A tyrosine set just after two prolines, in a loop between helices, marks one end of the binding site on FliT, a flagellar protein from Bacillus. From there the site runs along helices whose hydrophobic side chains are flanked by charged ones. A 94-residue minibinder was placed against this surface and altered in steps, each made on the incumbent, the best design up to that point. All structures and binding effects described here came from calculation rather than experiment.

Target sequence: MDRLNHLLQLTESLIKLTKTSIKNEREHQIEQMDKLLAERDVNIKHLKPPYSPEEIEKGRVLVQLDQQLRKQLEAFKMEIKKDIIQLKVTKQSTQKYVSPYEQQSMDGMFYDKRK

Starting binder: MRRRRSRQLREAALLLFEYKKDMEKELESAAEFEEDIEEDLEDESEDERRKKRKKKRRITPTAKKVLKILLRFAQFATALFRILEAMVEELAEE

Co-folded model of the target and the binder:
């Protein structure tokens, strides 16, 4: 009967899953998210017009829940990006001690140009 | 009041517009994230990829999994947007 109830339940489960952030179990959390998202993708493809007034109201709720979930996902993504930025900072500090000499080698000090 | 349906339609249209803006912003953010991941892979690939790749790429497998999740969100957003669009059209047509 209610094609949207399952989508609402899946979205609420995703919100709960994303809210429980434990760094050392991040890969398990990601795998569970991927499974729930795949199920959500399948279910939404079955929704076709026309829609009942009840379904239109639940559609509005689904959009609001999905917007909440996306805010939580953004925070999750920012944690990953922070780790990537930290690795780049460490690499740049090491290269700064080594690279000044290497940049001068591009001036042709080590290269023999034919004349 | 006599314009309850007209107000409901305006509210749905606004929600549709705001959701589209969120979709576009999220797609830009995901594209930037994907570029960051790919640039790290390419920088390391040509000379030392077999020797040092294992050590440097500890974050990359997790980041690729996150990118897959971001793609699933984008696919869902597109489908949900089309459904919301159709719901708005039904409200307008009666």
């Amino acid at each position: 009967m209610d094609r949207l109830n399952h989508l609402l339940q899946l979205t609420e489960s995703l919100i709960k899953l994303t809210k429980t952030s434990i760094k050392n179990e991040r890969e398990h959390q990601i795998e569970q998210m991927d499974k729930l998202l795949a199920e959500r993708d399948v279910n939404i493809k079955h929704l076709k017009p026309p829609y009942s007034p009840e379904e239109i109201e639940k559609g509005r709720v689904l959009v609001q829940l999905d917007q909440q979930l996306r805010k939580q996902l953004e925070a999750f993504k920012m944690e990953i990006k922070k780790d990537i930025i930290q690795l780049k900072v460490t690499k740049q500090s090491t290269q700064k001690y080594v690279s000044p000499y290497e940049q001068q080698s591009m001036d042709g000090m080590f290269y023999d140009k034919r004349k | 009041m006599r314009r309850r349906r007209s107000r409901q339609l305006r509210e749905a249209a606004l929600l549709l517009f705001e959701y589209k803006k969120d979709m576009e912003k999220e797609l830009e953010s995901a594209a930037e994230f994907e570029e960051d991941i790919e640039e790290d892979l390419e920088d390391e690939s040509e000379d030392e990829r077999r020797k040092k790749r294992k050590k440097k790429r500890r974050i990359t497998p997790t980041a690729k999994k996150v990118l897959k999740i971001l793609l699933r969100f984008a696919q869902f957003a597109t489908a949900l947007f089309r459904i919301l669009e159709a719901m708005v059209e039904e409200l307008a047509e009666e």

The binder's third helix lay along the target from E27 to Y51, while its first helix faced the stretch from R60 to K81. Every replacement below was made in the binder.

## Step 1: I59E + F76Y

I59E + F76Y gave a poorer predicted binder, and the starting design remained the incumbent. Binder F76 had packed against target L7, R40, I44 and D66, whereas tyrosine kept only R40 and I44. The new glutamate still touched target L87 but sat near the like charge of target D83. Either the reduced packing or the repulsion could have been responsible.

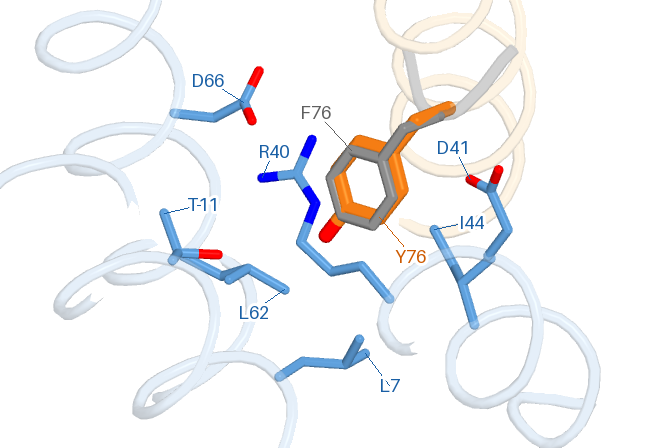
F76Y near target L7, R40, I44 and D66, with the old side chain in gray, the new one in orange and target residues in blue. Only one of the repeated predictions is pictured each time, with dashes for its possible hydrogen bonds; a bond that most other predictions lack is treated as absent in the text.

## Step 2: Y19H + A79Y

Y19H + A79Y left predicted binding about level and was not kept. In the first helix, binder Y19 had packed on target V63 and Q67 and hydrogen-bonded to D66 and R70; the shorter histidine only grazed the last two. Meanwhile, tyrosine at 79 added target K45 to the existing I44 contact, and binder D22 formed a salt bridge with target R70. Gains may have offset losses.

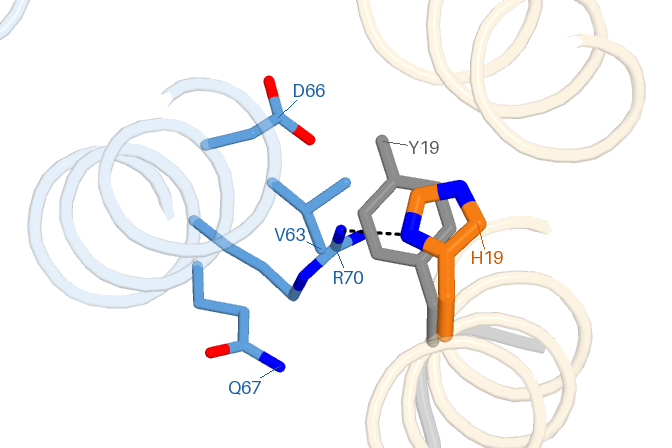
Y19H beside target V63, D66, Q67 and R70.

## Step 3: K68I + L80Q

K68I + L80Q made a far poorer predicted binder, and both were discarded. Isoleucine could not maintain the salt bridge from binder K68 to target D34. Glutamine at 80 still met target I44, L62 and V63 but lost D66. Placing a polar amide among those hydrophobic side chains was probably costly, although its effect could not be separated from that of the lost bridge.

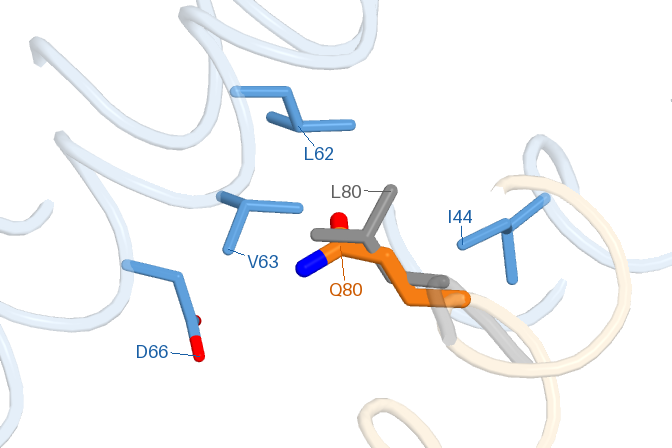
L80Q among target I44, L62, V63 and D66.

## Step 4: L15I + S29P

With L15I + S29P, the design was a much poorer predicted binder, so the incumbent stood. Isoleucine at 15 touched target R60 and V63 just as leucine had. Proline at 29 gave up the serine's hydrogen bond to target K77. Because proline also lacks the backbone NH that a helix relies on, it may have distorted the binder's first helix.

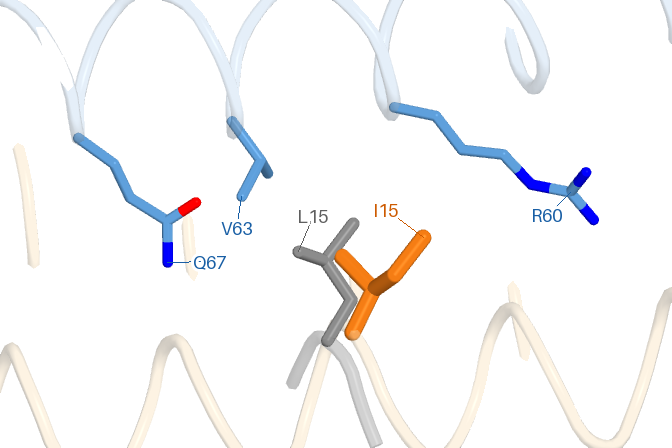
L15I next to target R60, V63 and Q67.

## Step 5: F73Y + F76W

F73Y + F76W produced a comparable predicted binder and was set aside. Both of these third-helix replacements hydrogen-bonded to target D66, and the larger tryptophan also reached target L62. However, tyrosine at 73 lost the phenylalanine's packing on target L37 and L69, and binder Y19 lost its bond to target R70. The new polar contacts apparently did no more than repay these losses.

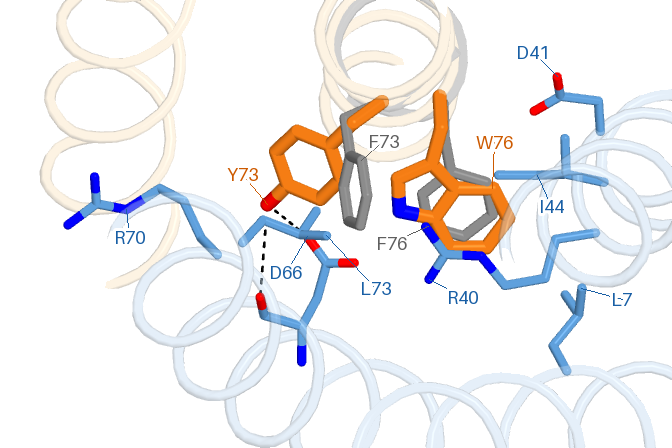
F76W and F73Y with target L7, R40, I44, D66, R70 and L73.

## Step 6: I69L + E90Q

I69L + E90Q yielded a better predicted binder, which became the incumbent. Leucine at 69 retained target I30, M33 and D34 but, in this model, not L37. Glutamine at 90 packed on target P50 and Y51 and bonded to the Y51 backbone, as glutamate had. Binder L84 newly met target V63. These small differences did not clearly explain the gain, though leucine generally suits a helix better than isoleucine does.

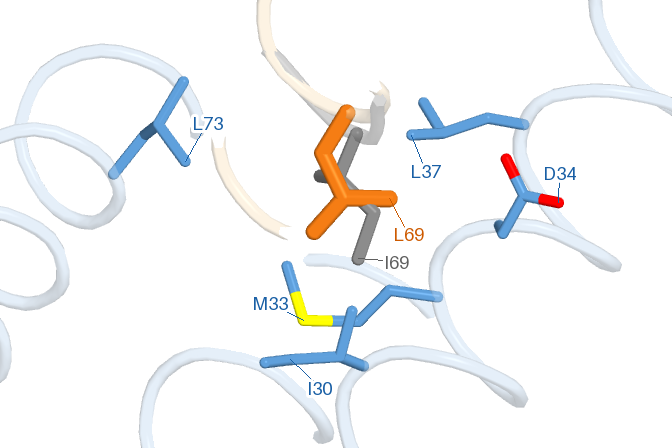
I69L facing target I30, M33, D34, L37 and L73.

## Step 7: L41Y + L84F

L41Y + L84F gave a better predicted binder than the step 6 design, and both replacements were carried forward. Position 41, in a binder strand, made no lasting target contact with either side chain. At 84, leucine had touched only target V63, while phenylalanine also covered G59 and R60. Glycine leaves room on a helix surface that a flat ring can fill, making this the likelier source of the gain, although it was not tested alone.

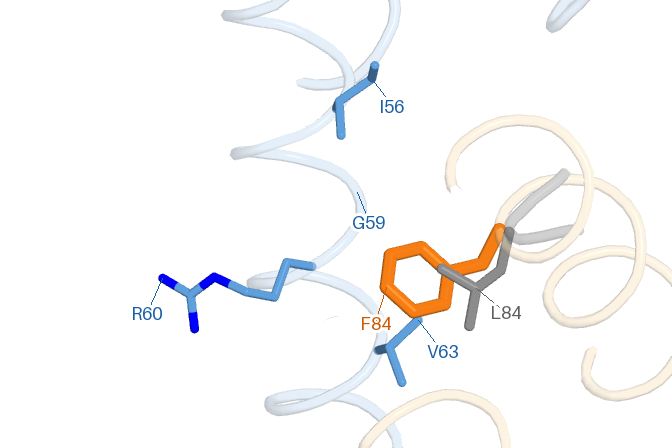
L84F against target I56, G59, R60 and V63.

## Step 8: D22F + A63E

D22F + A63E was a poorer predicted binder than the new incumbent and was dropped. Phenylalanine at 22 exchanged a hydrogen bond to target Q67 for simple packing, perhaps a poor trade beside a polar amide. Glutamate at 63 brought a charge to the fringe of target I80 and I84, both hydrophobic. Binder D36 and I37 also lost their packing on target K81 and I84, respectively.

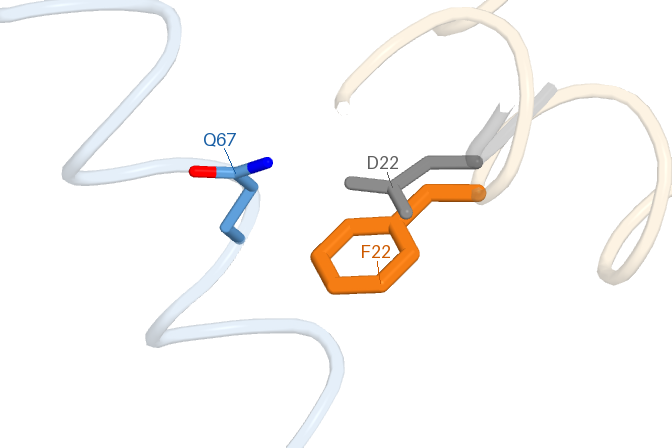
D22F alongside target Q67.

## Step 9: I83T + M87D

I83T + M87D resulted in a far poorer predicted binder and was rejected. Binder M87 had nestled among target L4, Y51, I56 and G59, but aspartate scarcely reached Y51 and I56. Threonine at 83 kept target L47 and Y51, gaining a hydrogen bond to the latter, but lost I44. The pair put short, polar side chains into a hydrophobic patch, which probably sacrificed packing and left the aspartate's charge without a partner.

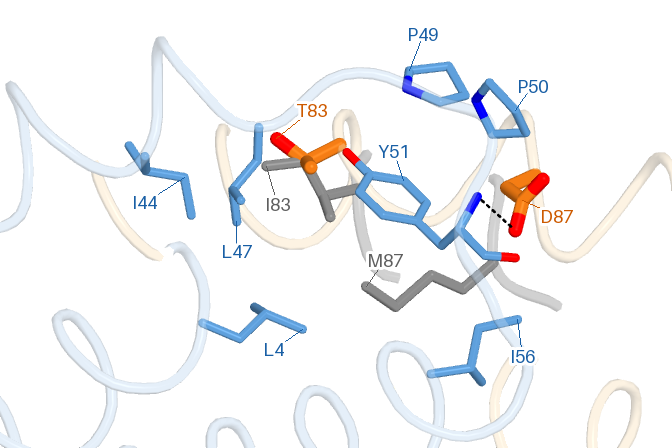
M87D and I83T near target L4, I44, L47, P50, Y51 and I56.

## Step 10: E26L + Q90F

After E26L + Q90F, predicted binding was essentially unchanged, and the incumbent stayed. Leucine at 26 packed on target R70 without the former salt bridge, but binder D22 formed one in its place. Phenylalanine at 90 rested on target P50 and Y51 while giving up the backbone hydrogen bond. Neither original polar contact appeared indispensable.

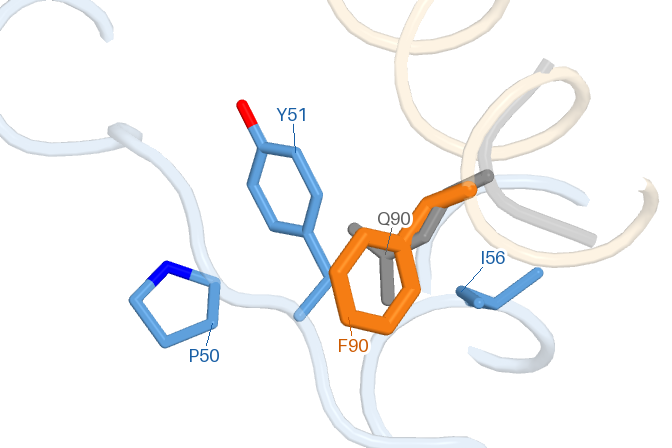
Q90F beside target P50, Y51 and I56.

## Step 11: Y19F + Y41F

Y19F + Y41F, the removal of two hydroxyl groups, made a much poorer predicted binder and was not retained. Binder Y19 had packed on target V63, D66 and Q67 and hydrogen-bonded to D66; phenylalanine lay against R70 instead, suggesting a shifted pose. Position 41 still had no stable target contact. The hydroxyl at 19 may have helped to position the helix, but its loss was not a full explanation, since histidine had also lost the D66 bond in step 2 without a net penalty.

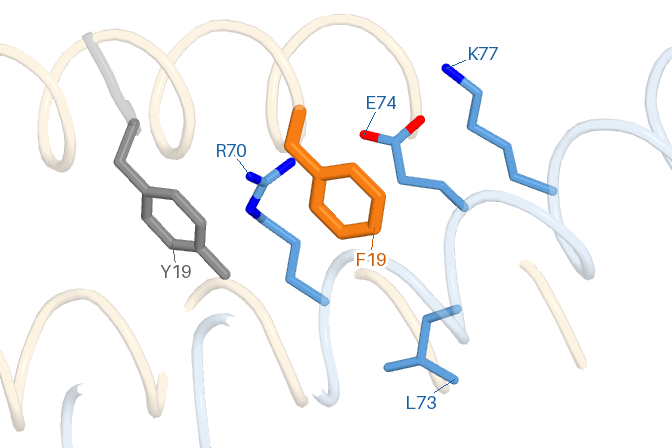
Y19F, with the old binder laid onto the new pose, near target R70, L73, E74 and K77.

## Step 12: L15F + S29T

The design carrying L15F + S29T was a far poorer predicted binder, and it too was discarded. Phenylalanine at 15 met the same target residues as leucine: R60, V63 and Q64. Threonine at 29 kept the hydrogen bond to target K77 but merely packed on E74, to which serine had bonded. So modest a change in contacts left the large decline unexplained. As in step 4, positions 15 and 29 changed together, so neither could be singled out.

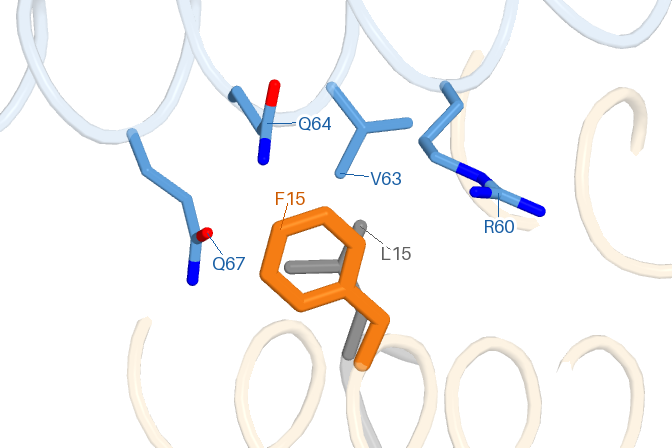
L15F against target R60, V63, Q64 and Q67.

## Step 13: E26I + E44I

E26I + E44I was neither a better nor a poorer predicted binder, and the incumbent was retained. As in step 10, the hydrophobic residue at 26 packed on target R70 while binder D22 took over the salt bridge, suggesting that either acid could serve. Binder E44, in a loop, had only brushed target Q95, so little was lost when isoleucine made no lasting contact.

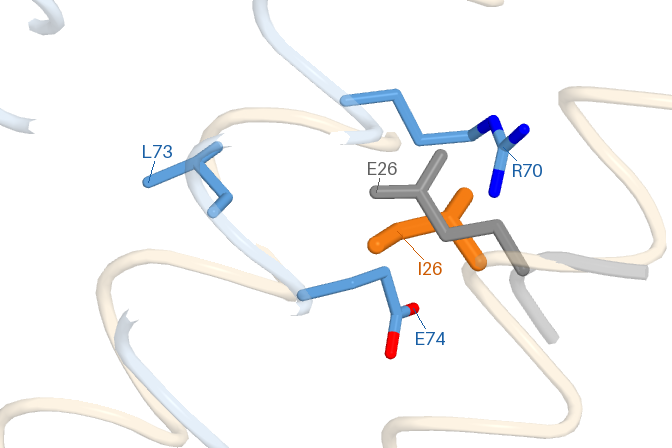
E26I near target R70, L73 and E74.

## Step 14: D36I + E38Q

D36I + E38Q gave a similar predicted binder and was not adopted. Isoleucine at 36 traded a salt bridge with target K81 for packing on both K81 and I84. Glutamine at 38 lost a marginal contact with target K88, which formed a salt bridge with binder E39. This edge of the site seemed to accept either charge pairing or hydrophobic contact.

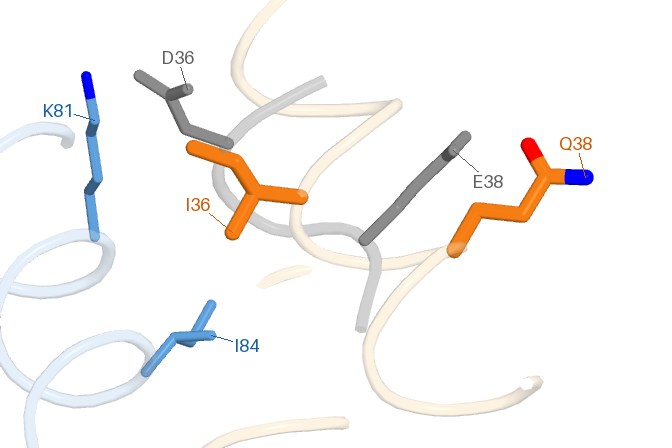
D36I and E38Q, shown with target K81 and I84.

## Step 15: A74Q + F84M

A74Q + F84M produced a poorer predicted binder, leaving the incumbent in place. Position 74 had no persistent target contact before or after. Methionine at 84 kept target G59 and V63 but lost R60, and binder M87 slipped off target G59. The flexible chain probably covered this surface less well than the ring had.

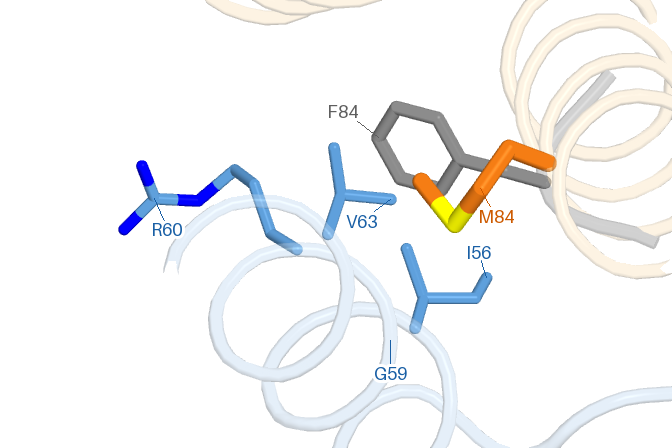
F84M among target I56, G59, R60 and V63.

## Step 16: F33W + F84M

F33W + F84M likewise gave a poorer predicted binder and was dropped. Tryptophan at 33 lay on target K77 and K81, as phenylalanine had, while methionine at 84 again missed target R60. Two declines sharing F84M, together with the gain in step 7, strengthened the inference that phenylalanine suited this position.

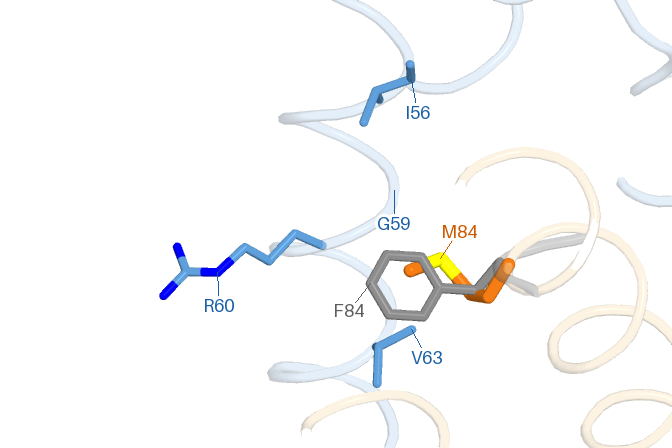
F84M with target I56, G59, R60 and V63.

## Step 17: E18D + F73Y

E18D + F73Y made an equivalent predicted binder and did not displace the incumbent. Either acid at 18 only skimmed target Q67. Tyrosine at 73 again hydrogen-bonded to target D66 and lost L37, this time keeping L69. As in step 5, exchanging hydrophobic packing for polar bonds brought no evident advantage.

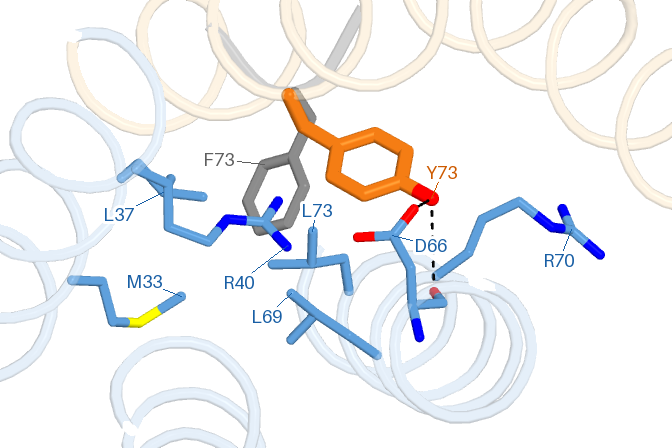
F73Y near target L37, D66, L69, R70 and L73.

## The resulting design

The best design was that of step 7, carrying L41Y + I69L + L84F + E90Q. It was a better predicted binder than the starting design, and its interface was modelled with confidence.

Final binder: MRRRRSRQLREAALLLFEYKKDMEKELESAAEFEEDIEEDYEDESEDERRKKRKKKRRITPTAKKVLKLLLRFAQFATALFRIFEAMVEQLAEE

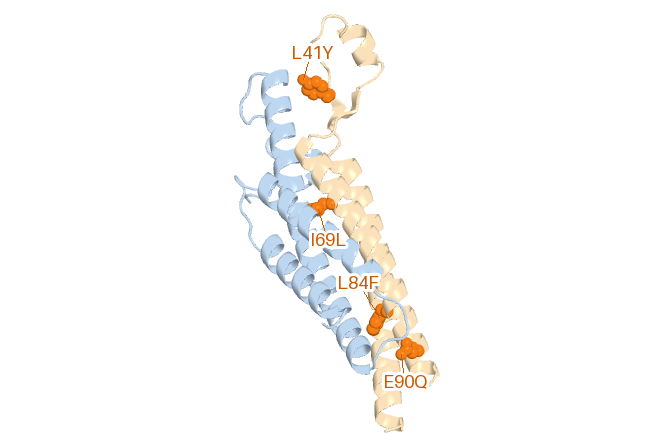
The final complex, with the target in pale blue, the binder in pale orange and side chains that differ from the start as orange spheres.

## What the target wants

The predictions favored a hydrophobic face along the binder's third helix: leucine at 69 against target I30 and M33, aromatic rings at 73 and 76 near target L73 and I44, and leucine at 80 against target L62 and V63. Toward the loop, they favored phenylalanine at 84 over target G59 and R60, with isoleucine at 83 and methionine at 87 around target Y51.

Polar contacts bordered this core. The favored design kept binder Y19 bonded to target D66, binder D22 to target Q67, binder S29 to target E74 and K77, and binder R72 paired with target D34 and D41. Binder positions 26, 36 and 90 tolerated hydrophobic side chains, without predicted gain.

Since replacements came in pairs, the warnings are inferences. The predictions argued against polar or charged side chains at binder positions 80, 83 and 87, against methionine at 84 or phenylalanine at 19, and against disturbing L15 and S29 together.